# Reading an antibody interface on yeast glutaredoxin-5

The surface this antibody Fv covers on yeast mitochondrial monothiol glutaredoxin-5 spans a loop bearing glutamate, tryptophan and proline, a neighbouring strand, and flanking helices with both charged and hydrophobic side chains.

Target: LSTEIRKAIEDAIESAPVVLFMKGTPEFPKCGFSRATIGLLGNQGVDPAKFAAYNVLEDPELREGIKEFSEWPTIPQLYVNKEFIGGCDVITSMARSGELADLLEEAQALVPEEEEETKDR

Starting design: VH: EVQLVQSGAEVKKPGESLKISCKGSGYDSNIKTLGWVRQMPGKGLEWMGMIFFQTQYAYYSEKFKVQVTISADKSISTAYLQWSSLKASDTAMYYCARNKRGGPLYRAYWGQGTLVTVSS VL: DIVMTQTPLSLSVTPGQPASISCRSSQSVTDDDGTSLLHWYLQKPGQSPQLLIYEASNRYSGVPDRFSGSGSGTDFTLKISRVEAEDVGVYYCMQLFKAPYTFGQGTKVEIK

Folding the sequences together gives this model.
Amino acid sequence: LSTEIRKAIEDAIESAPVVLFMKGTPEFPKCGFSRATIGLLGNQGVDPAKFAAYNVLEDPELREGIKEFSEWPTIPQLYVNKEFIGGCDVITSMARSGELADLLEEAQALVPEEEEETKDR
Amino acid sequence: EVQLVQSGAEVKKPGESLKISCKGSGYDSNIKTLGWVRQMPGKGLEWMGMIFFQTQYAYYSEKFKVQVTISADKSISTAYLQWSSLKASDTAMYYCARNKRGGPLYRAYWGQGTLVTVSS
Amino acid sequence: DIVMTQTPLSLSVTPGQPASISCRSSQSVTDDDGTSLLHWYLQKPGQSPQLLIYEASNRYSGVPDRFSGSGSGTDFTLKISRVEAEDVGVYYCMQLFKAPYTFGQGTKVEIK
């Protein structure tokens, strides 16, 4: 893993409390796993001001570099407060158990309930 | 240079609790994820689940999710596999395995195994 | 869960002769960039499993070149061009494409 790619990854995971490396964008995900993951984060109420997404399809060196960086072989990859959380299958399991909500709440990355009521839809 | 060292063999009776360990050492002691694998006597390998050291989240294969607890202490690079009440059917060899540091070499490193024998 | 099926389950080989082991998955374990998250392990008698082939076709460091892997999607093959006495043991394929990760049943290779 080159010094340049490592630095870029470190900068990306520091850019927001919740960072997702995905195939495509949150508006236009390009694979089922990335689509499912962004959907789970949305359903949990992640605050857009606390969230950044990085499209690895635009950068092959990033795509391979993030796998080496995390020691995890697949995309998507979720980071919360600079820590690697997992891919789609792990995040799905955490959502079912309630652990994803707890993690996001501890990171102060959820839209507050009062704001959620005013933005309900 | 990378070593996964597991705790020693155990002989137990049904109903007893047990916690076995897998400790990383050497240059690559910063474990990100670590899996547990069961091998019953004369049988094949079964993946049990894995632990993420940073988050302490454990992912289980459905077969094992209520039978064992997987945990870790990242401060000492150690993962654990734990039973609250052993059964004779828990008699098996248990391995830990992880990826090579800095790369996606999948489950390249394995511990030496811990033999657990549960008999009356 | 992705079911991994190996054939044959047992193989008796004359020393110096080739061996071939098949592994089939119940669904594709190949990512959209062509990478197969399918790996081969050997467990020699009394030992821990050791990695032989990663991502379907890449030999792990120190693995002799008589071992080769091929395949994609759902069908994978491990070949030993000339079986030696030290190759005795049980060979497993494993997918790490989707949790829960799964092994094949194992193929026991013996010298006759």

Every structure and outcome here is computed rather than measured. Numbering runs sequentially along each chain. Binder residues are marked VH or VL, and all others belong to the target.

## The central loop and the acids around it

Q: Round 1 changes VH glutamine 54 to glutamate and VH tyrosine 106 to tryptophan. The glutamine grazes target Glu83, and the tyrosine has no steady partner. What's the verdict?

A: Neutral: predicted binding is about unchanged, and the start remains the working design. The tryptophan rests on Glu71, Trp72 and Pro73, but repulsion between the new glutamate and Glu83 may cancel that gain.

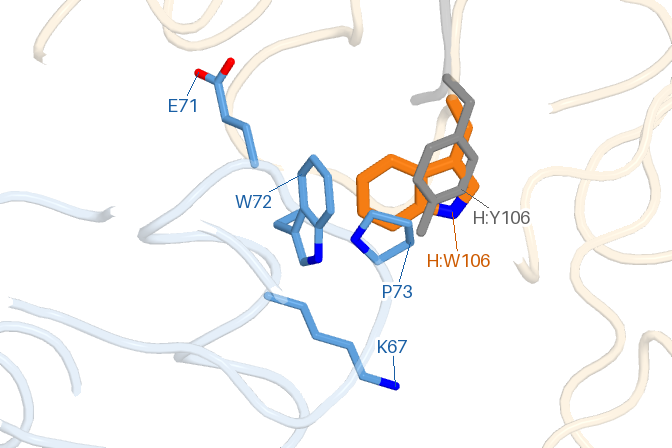
VH tyrosine 106 (gray) to tryptophan (orange), with target Lys67, Glu71, Trp72 and Pro73 in blue. The close-ups each come from a single predicted structure, whose polar contacts are dashed; the discussion ignores those that don't recur across predictions.

Q: Round 2 changes VH glutamine 54 to lysine and VL lysine 98 to arginine. The old residues only brush Glu83 and Asp89, respectively. Where does this land relative to the working design?

A: Above it in predicted binding, so both changes stay. VH Lys54 forms a salt bridge with Glu83, while VL Arg98 bridges to Asp89 and lies against Phe33. Pairing these acids probably helps, though neither change is isolated.

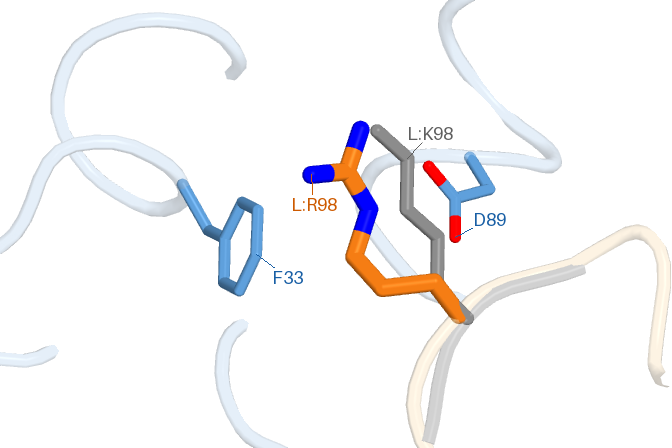
VL lysine 98 to arginine, with target Phe33 and Asp89.

Q: Round 3 changes VH asparagine 99 to tyrosine and VH leucine 105 to phenylalanine. The asparagine hydrogen-bonds to the Glu71 backbone, and the leucine touches Trp72 and Pro73. What verdict would you give?

A: Probably unfavourable for predicted binding, so neither stays. The hydrogen bond disappears and the phenylalanine finds no steady contact, suggesting that these rings fit poorly together.

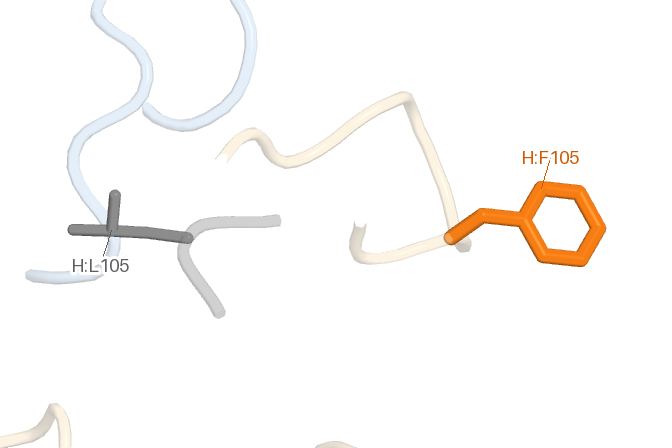
VH leucine 105 to phenylalanine, old binder overlaid on the new pose, with no target residue close enough to draw.

Q: Round 4 changes VH lysine 54 to glutamate and VL arginine 98 to lysine, replacing the salt-bridge partners of Glu83 and Asp89. Is this better, worse or the same?

A: Worse in predicted binding, and it is dropped. VL Lys98 still touches Phe33, but both bridges vanish and VH Glu54 faces a like charge, which likely explains the decline.

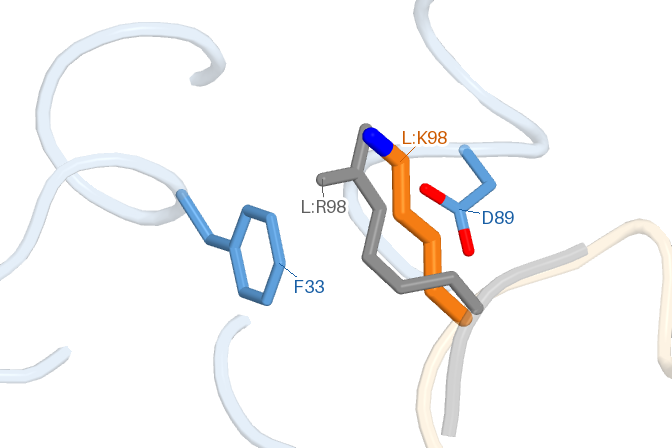
VL arginine 98 to lysine, with target Phe33 and Asp89.

## The hydrophobic patch and its borders

Q: Round 5 changes VH phenylalanine 52 to isoleucine and VH lysine 100 to arginine. The ring sits against Trp72, Phe84, Gly86 and Val90, while the lysine skims Glu71. Is this variant worse?

A: Yes, predicted binding is far worse, and it is discarded. The isoleucine reaches only Val90, and VH Asn99 loses its backbone bond to Glu71. The arginine's new salt bridge to Glu71 apparently cannot replace broad aromatic packing.

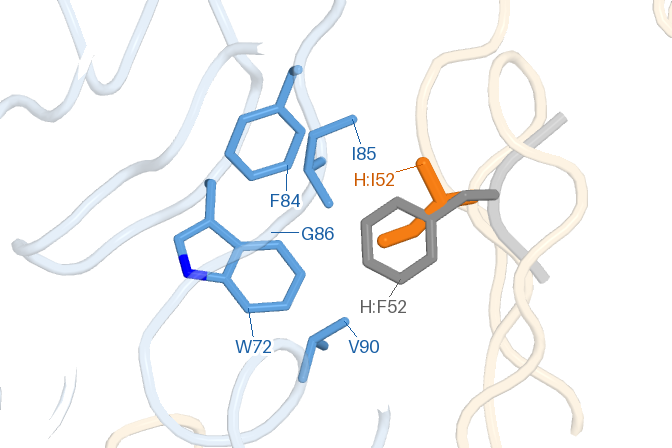
VH phenylalanine 52 to isoleucine, with target Trp72, Phe84, Gly86 and Val90.

Q: Round 6 changes VH lysine 32 and VH leucine 105 to phenylalanine. The lysine touches Glu71, and the leucine Trp72 and Pro73. What's the verdict?

A: Probably unfavourable, with weaker binding expected, so the working design stands. VH Phe32 meets Ser70 and Glu71, but VH Phe105 again lacks a partner and the Glu83 salt bridge opens. Either loss could matter.

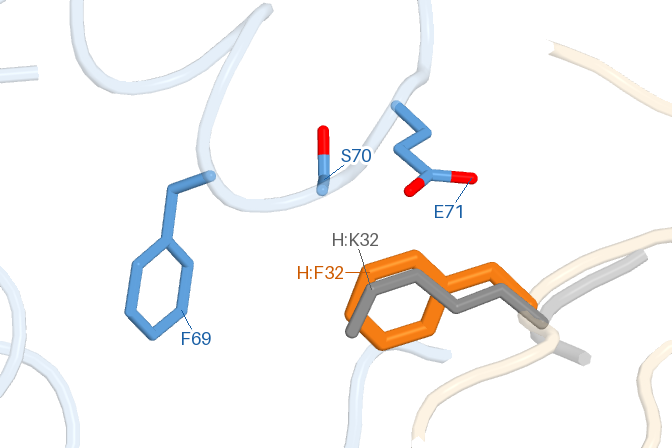
VH lysine 32 to phenylalanine, with target Phe69, Ser70 and Glu71.

Q: Round 7 changes VH threonine 55 and VL leucine 37 to tyrosine. The threonine grazes Phe84 and Ile85, and the leucine rests on Pro73. Where does this variant land?

A: Far below the working design in predicted binding, so it is dropped. VH Tyr55 hydrogen-bonds to the Ile85 backbone, and VL Tyr37 to Lys67 and the Pro73 backbone. However, VH Phe52 leaves Phe84, VH Lys54 loses its bridge and VH Asn99 its hydrogen bond. The added bulk may displace more valuable contacts.

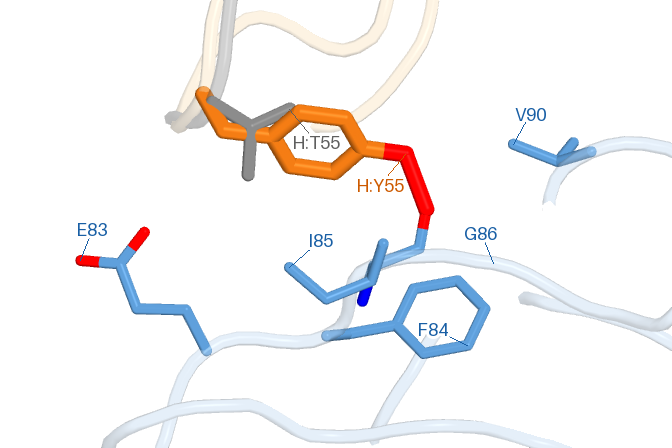
VH threonine 55 to tyrosine, with target Glu83, Phe84 and Ile85.

## The CDR3 loops

Q: Round 8 changes VH arginine 101 to lysine and VH leucine 105 to glutamate. The arginine brushes Glu71, and the leucine contacts Trp72 and Pro73. What verdict would you give?

A: Neutral: predicted binding is flat, and neither stays. The lysine remains marginal and the glutamate has no steady contact, but VH Tyr106 now engages Glu71 and Trp72, perhaps compensating.

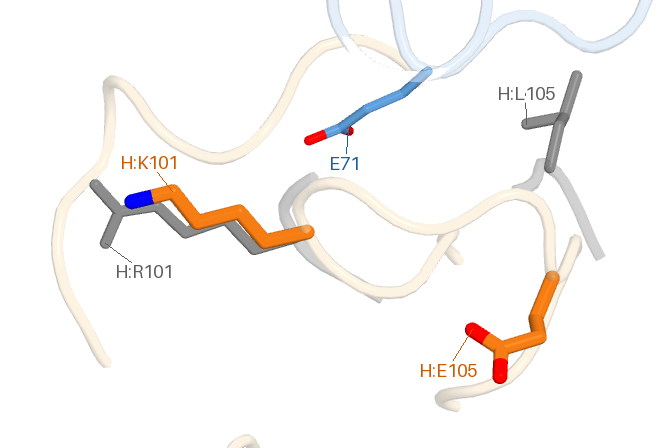
VH arginine 101 to lysine and leucine 105 to glutamate, old binder overlaid on the new pose, with target Glu71.

Q: Round 9 changes VH arginine 101 and VH glycine 102 to lysine. The arginine skims Glu71, to which the glycine's backbone hydrogen-bonds. Better, worse or the same?

A: Worse in predicted binding, and it is set aside. VH Lys101 leans on Glu71, but VH Lys102 and VH Asn99 no longer hydrogen-bond to it. Since round 8 tolerates VH Lys101, losing glycine's small size and flexibility is the likelier cause.

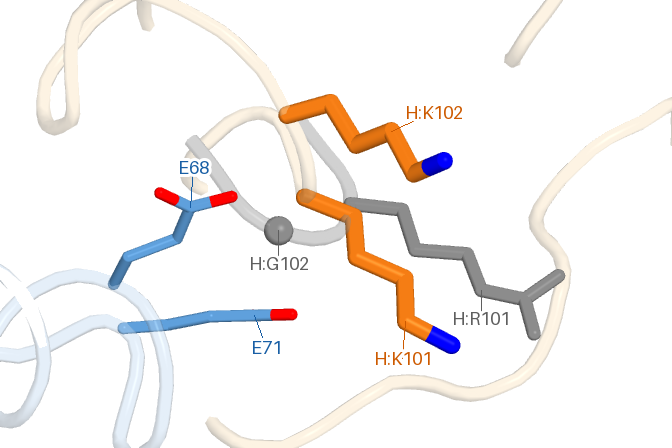
VH arginine 101 and glycine 102 to lysine, with target Glu68 and Glu71.

Q: Round 10 changes VH asparagine 99 to tyrosine and VH arginine 101 to isoleucine. The asparagine bonds to the backbone of Glu71, a residue the arginine hardly reaches. Is this variant worse?

A: No, predicted binding is comparable, and the working design stands. The hydrogen bond goes, as in round 3, but the isoleucine settles on Glu71, Trp72 and Pro73, possibly offsetting it.

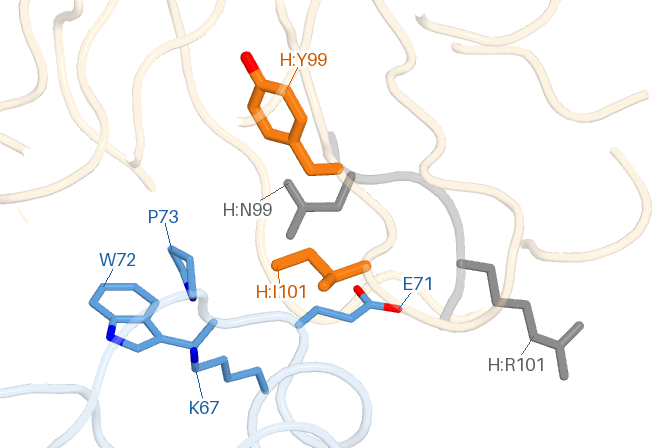
VH asparagine 99 to tyrosine and arginine 101 to isoleucine, old binder overlaid on the new pose, with target Glu71, Trp72 and Pro73.

Q: Round 11 changes VH arginine 101 to proline and VL alanine 99 to leucine. The arginine grazes Glu71, while the alanine touches Asp89 and bonds to it through its own backbone. What's the verdict?

A: Favourable: predicted binding improves, and both carry forward. The leucine keeps the Asp89 contacts and also reaches Trp72. That hydrophobic contact may help, as might loop stiffening by the proline, which scarcely meets the target.

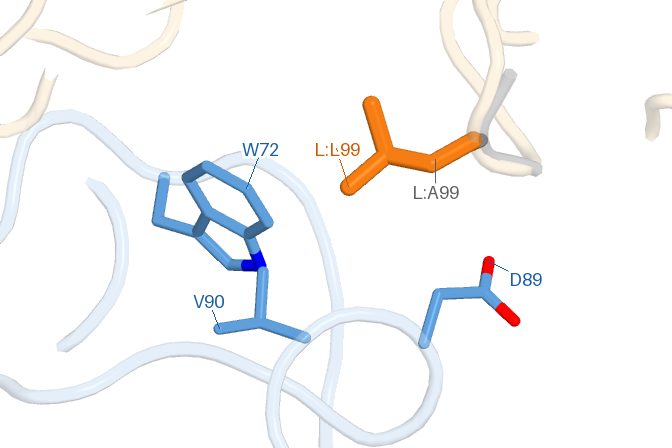
VL alanine 99 to leucine, with target Trp72, Asp89 and Val90.

## The basic patch and the loop's flanks

Q: Round 12 changes VL aspartate 32 to glycine and VL arginine 98 to lysine. The aspartate forms salt bridges with Lys23 and Arg63, while the arginine bridges to Asp89 and touches Phe33. Where does this land?

A: Far below the working design in predicted binding, so neither stays. Both replacements make only glancing contact. Neighbouring VL aspartates rearrange their pairings, apparently without making up for the lost bridges.

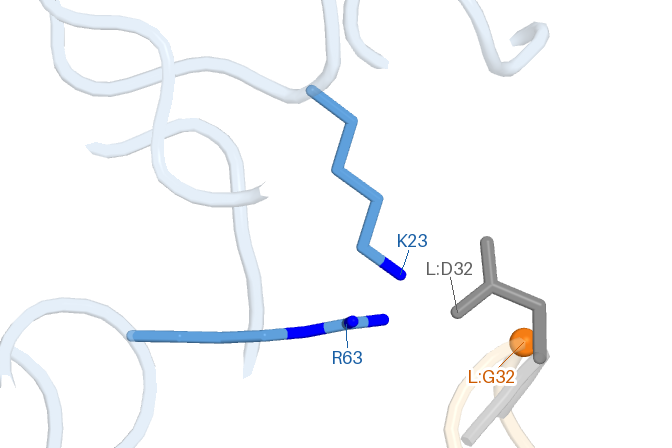
VL aspartate 32 to glycine, with target Lys23 and Arg63.

Q: Round 13 changes VH asparagine 30 to aspartate and VH proline 104 to threonine. The asparagine has no steady partner, and the proline lies against Lys67, Glu68 and Pro73. What verdict would you give?

A: Neutral: modelled binding is flat, and neither is kept. The aspartate stays unengaged, while the compact threonine retains Lys67 and Pro73, which may suffice.

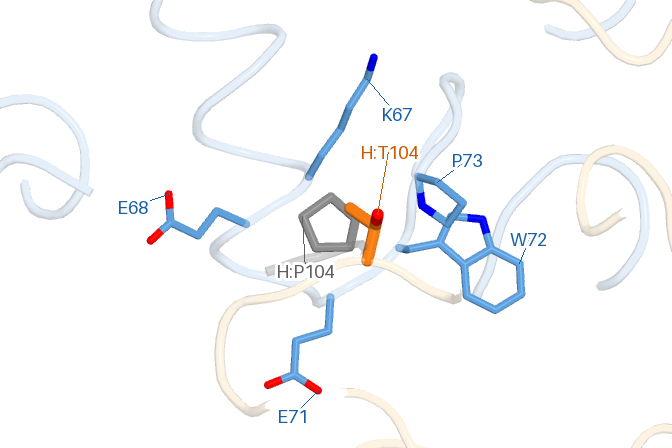
VH proline 104 to threonine, with target Lys67, Glu68 and Pro73.

Q: Round 14 changes VH tyrosine 59 to threonine and VH proline 104 to tryptophan. The tyrosine rests on Ser93, and the proline on Lys67, Glu68 and Pro73. Better, worse or the same?

A: Worse in predicted binding, and it is dropped. The threonine only brushes Ser93 and the tryptophan only Glu71. One may be too short and the other too bulky, but their effects cannot be separated.

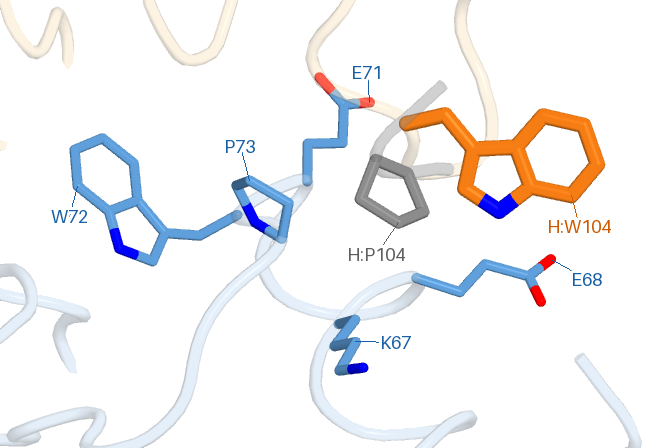
VH proline 104 to tryptophan, with target Lys67, Glu68, Glu71 and Pro73.

Q: Round 15 changes VH threonine 33 to arginine and VH glycine 103 to threonine. The old threonine lacks steady contact, and the glycine skims Glu68 and Glu71. Is this variant worse?

A: No, predicted binding is slightly better, and both stay. The arginine hydrogen-bonds to the Ser70 and Glu71 backbones and lies against Trp72 and Phe84, while VH Thr103 only grazes Glu71. The added contacts plausibly help, though the gain belongs to the pair.

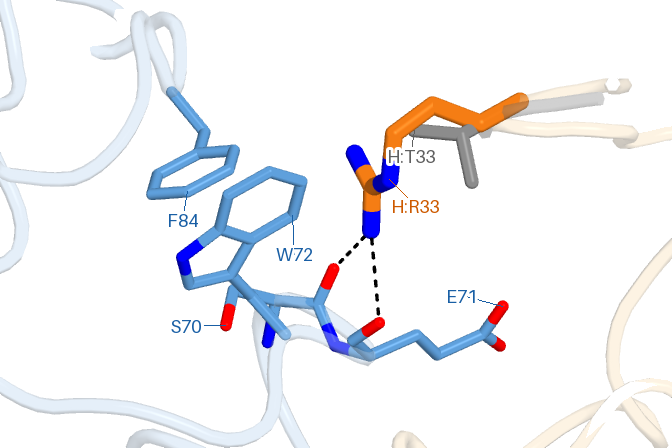
VH threonine 33 to arginine, with target Ser70, Glu71, Trp72 and Phe84.

## The whole interface

The best design combines the changes of rounds 2, 11 and 15. It has a confidently modelled interface and is predicted to bind far better than the start.

Final design: VH: EVQLVQSGAEVKKPGESLKISCKGSGYDSNIKRLGWVRQMPGKGLEWMGMIFFKTQYAYYSEKFKVQVTISADKSISTAYLQWSSLKASDTAMYYCARNKPGTPLYRAYWGQGTLVTVSS VL: DIVMTQTPLSLSVTPGQPASISCRSSQSVTDDDGTSLLHWYLQKPGQSPQLLIYEASNRYSGVPDRFSGSGSGTDFTLKISRVEAEDVGVYYCMQLFRLPYTFGQGTKVEIK

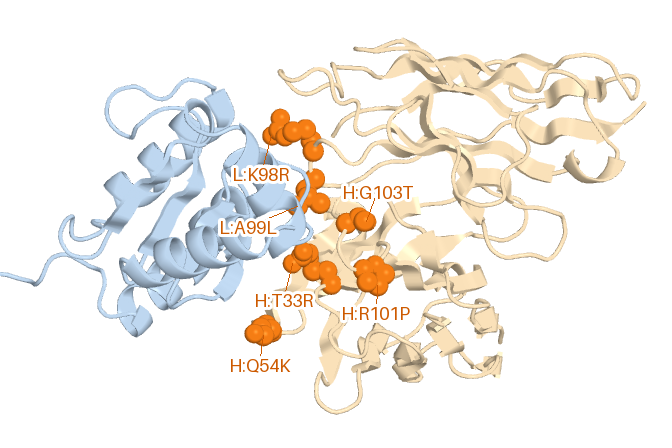
The final complex, with the target pale blue, the binder pale orange and side chains that differ from the start as orange spheres.

The predictions favour an aromatic centre, with VH Phe52 against target Trp72, Phe84 and Val90, and VH Tyr57 and Tyr59 along the helix bearing Ser93. The long side chains of VH Arg33 and VL Leu99 add packing around Trp72.

Around that centre they favour complementary charges: VH Lys54 for Glu83, VL Arg98 for Asp89, and VL aspartates 31 to 33 for the patch formed by Lys23, Arg63 and Lys67. Beside the Glu71 loop they favour glycine at VH 102 and a compact residue at VH 104, while VH 101 tolerates variety.

They argue against shrinking the central ring, giving up salt bridges or facing Glu83 with an acid. They also discourage bulky rings whose new contacts come at the expense of established ones.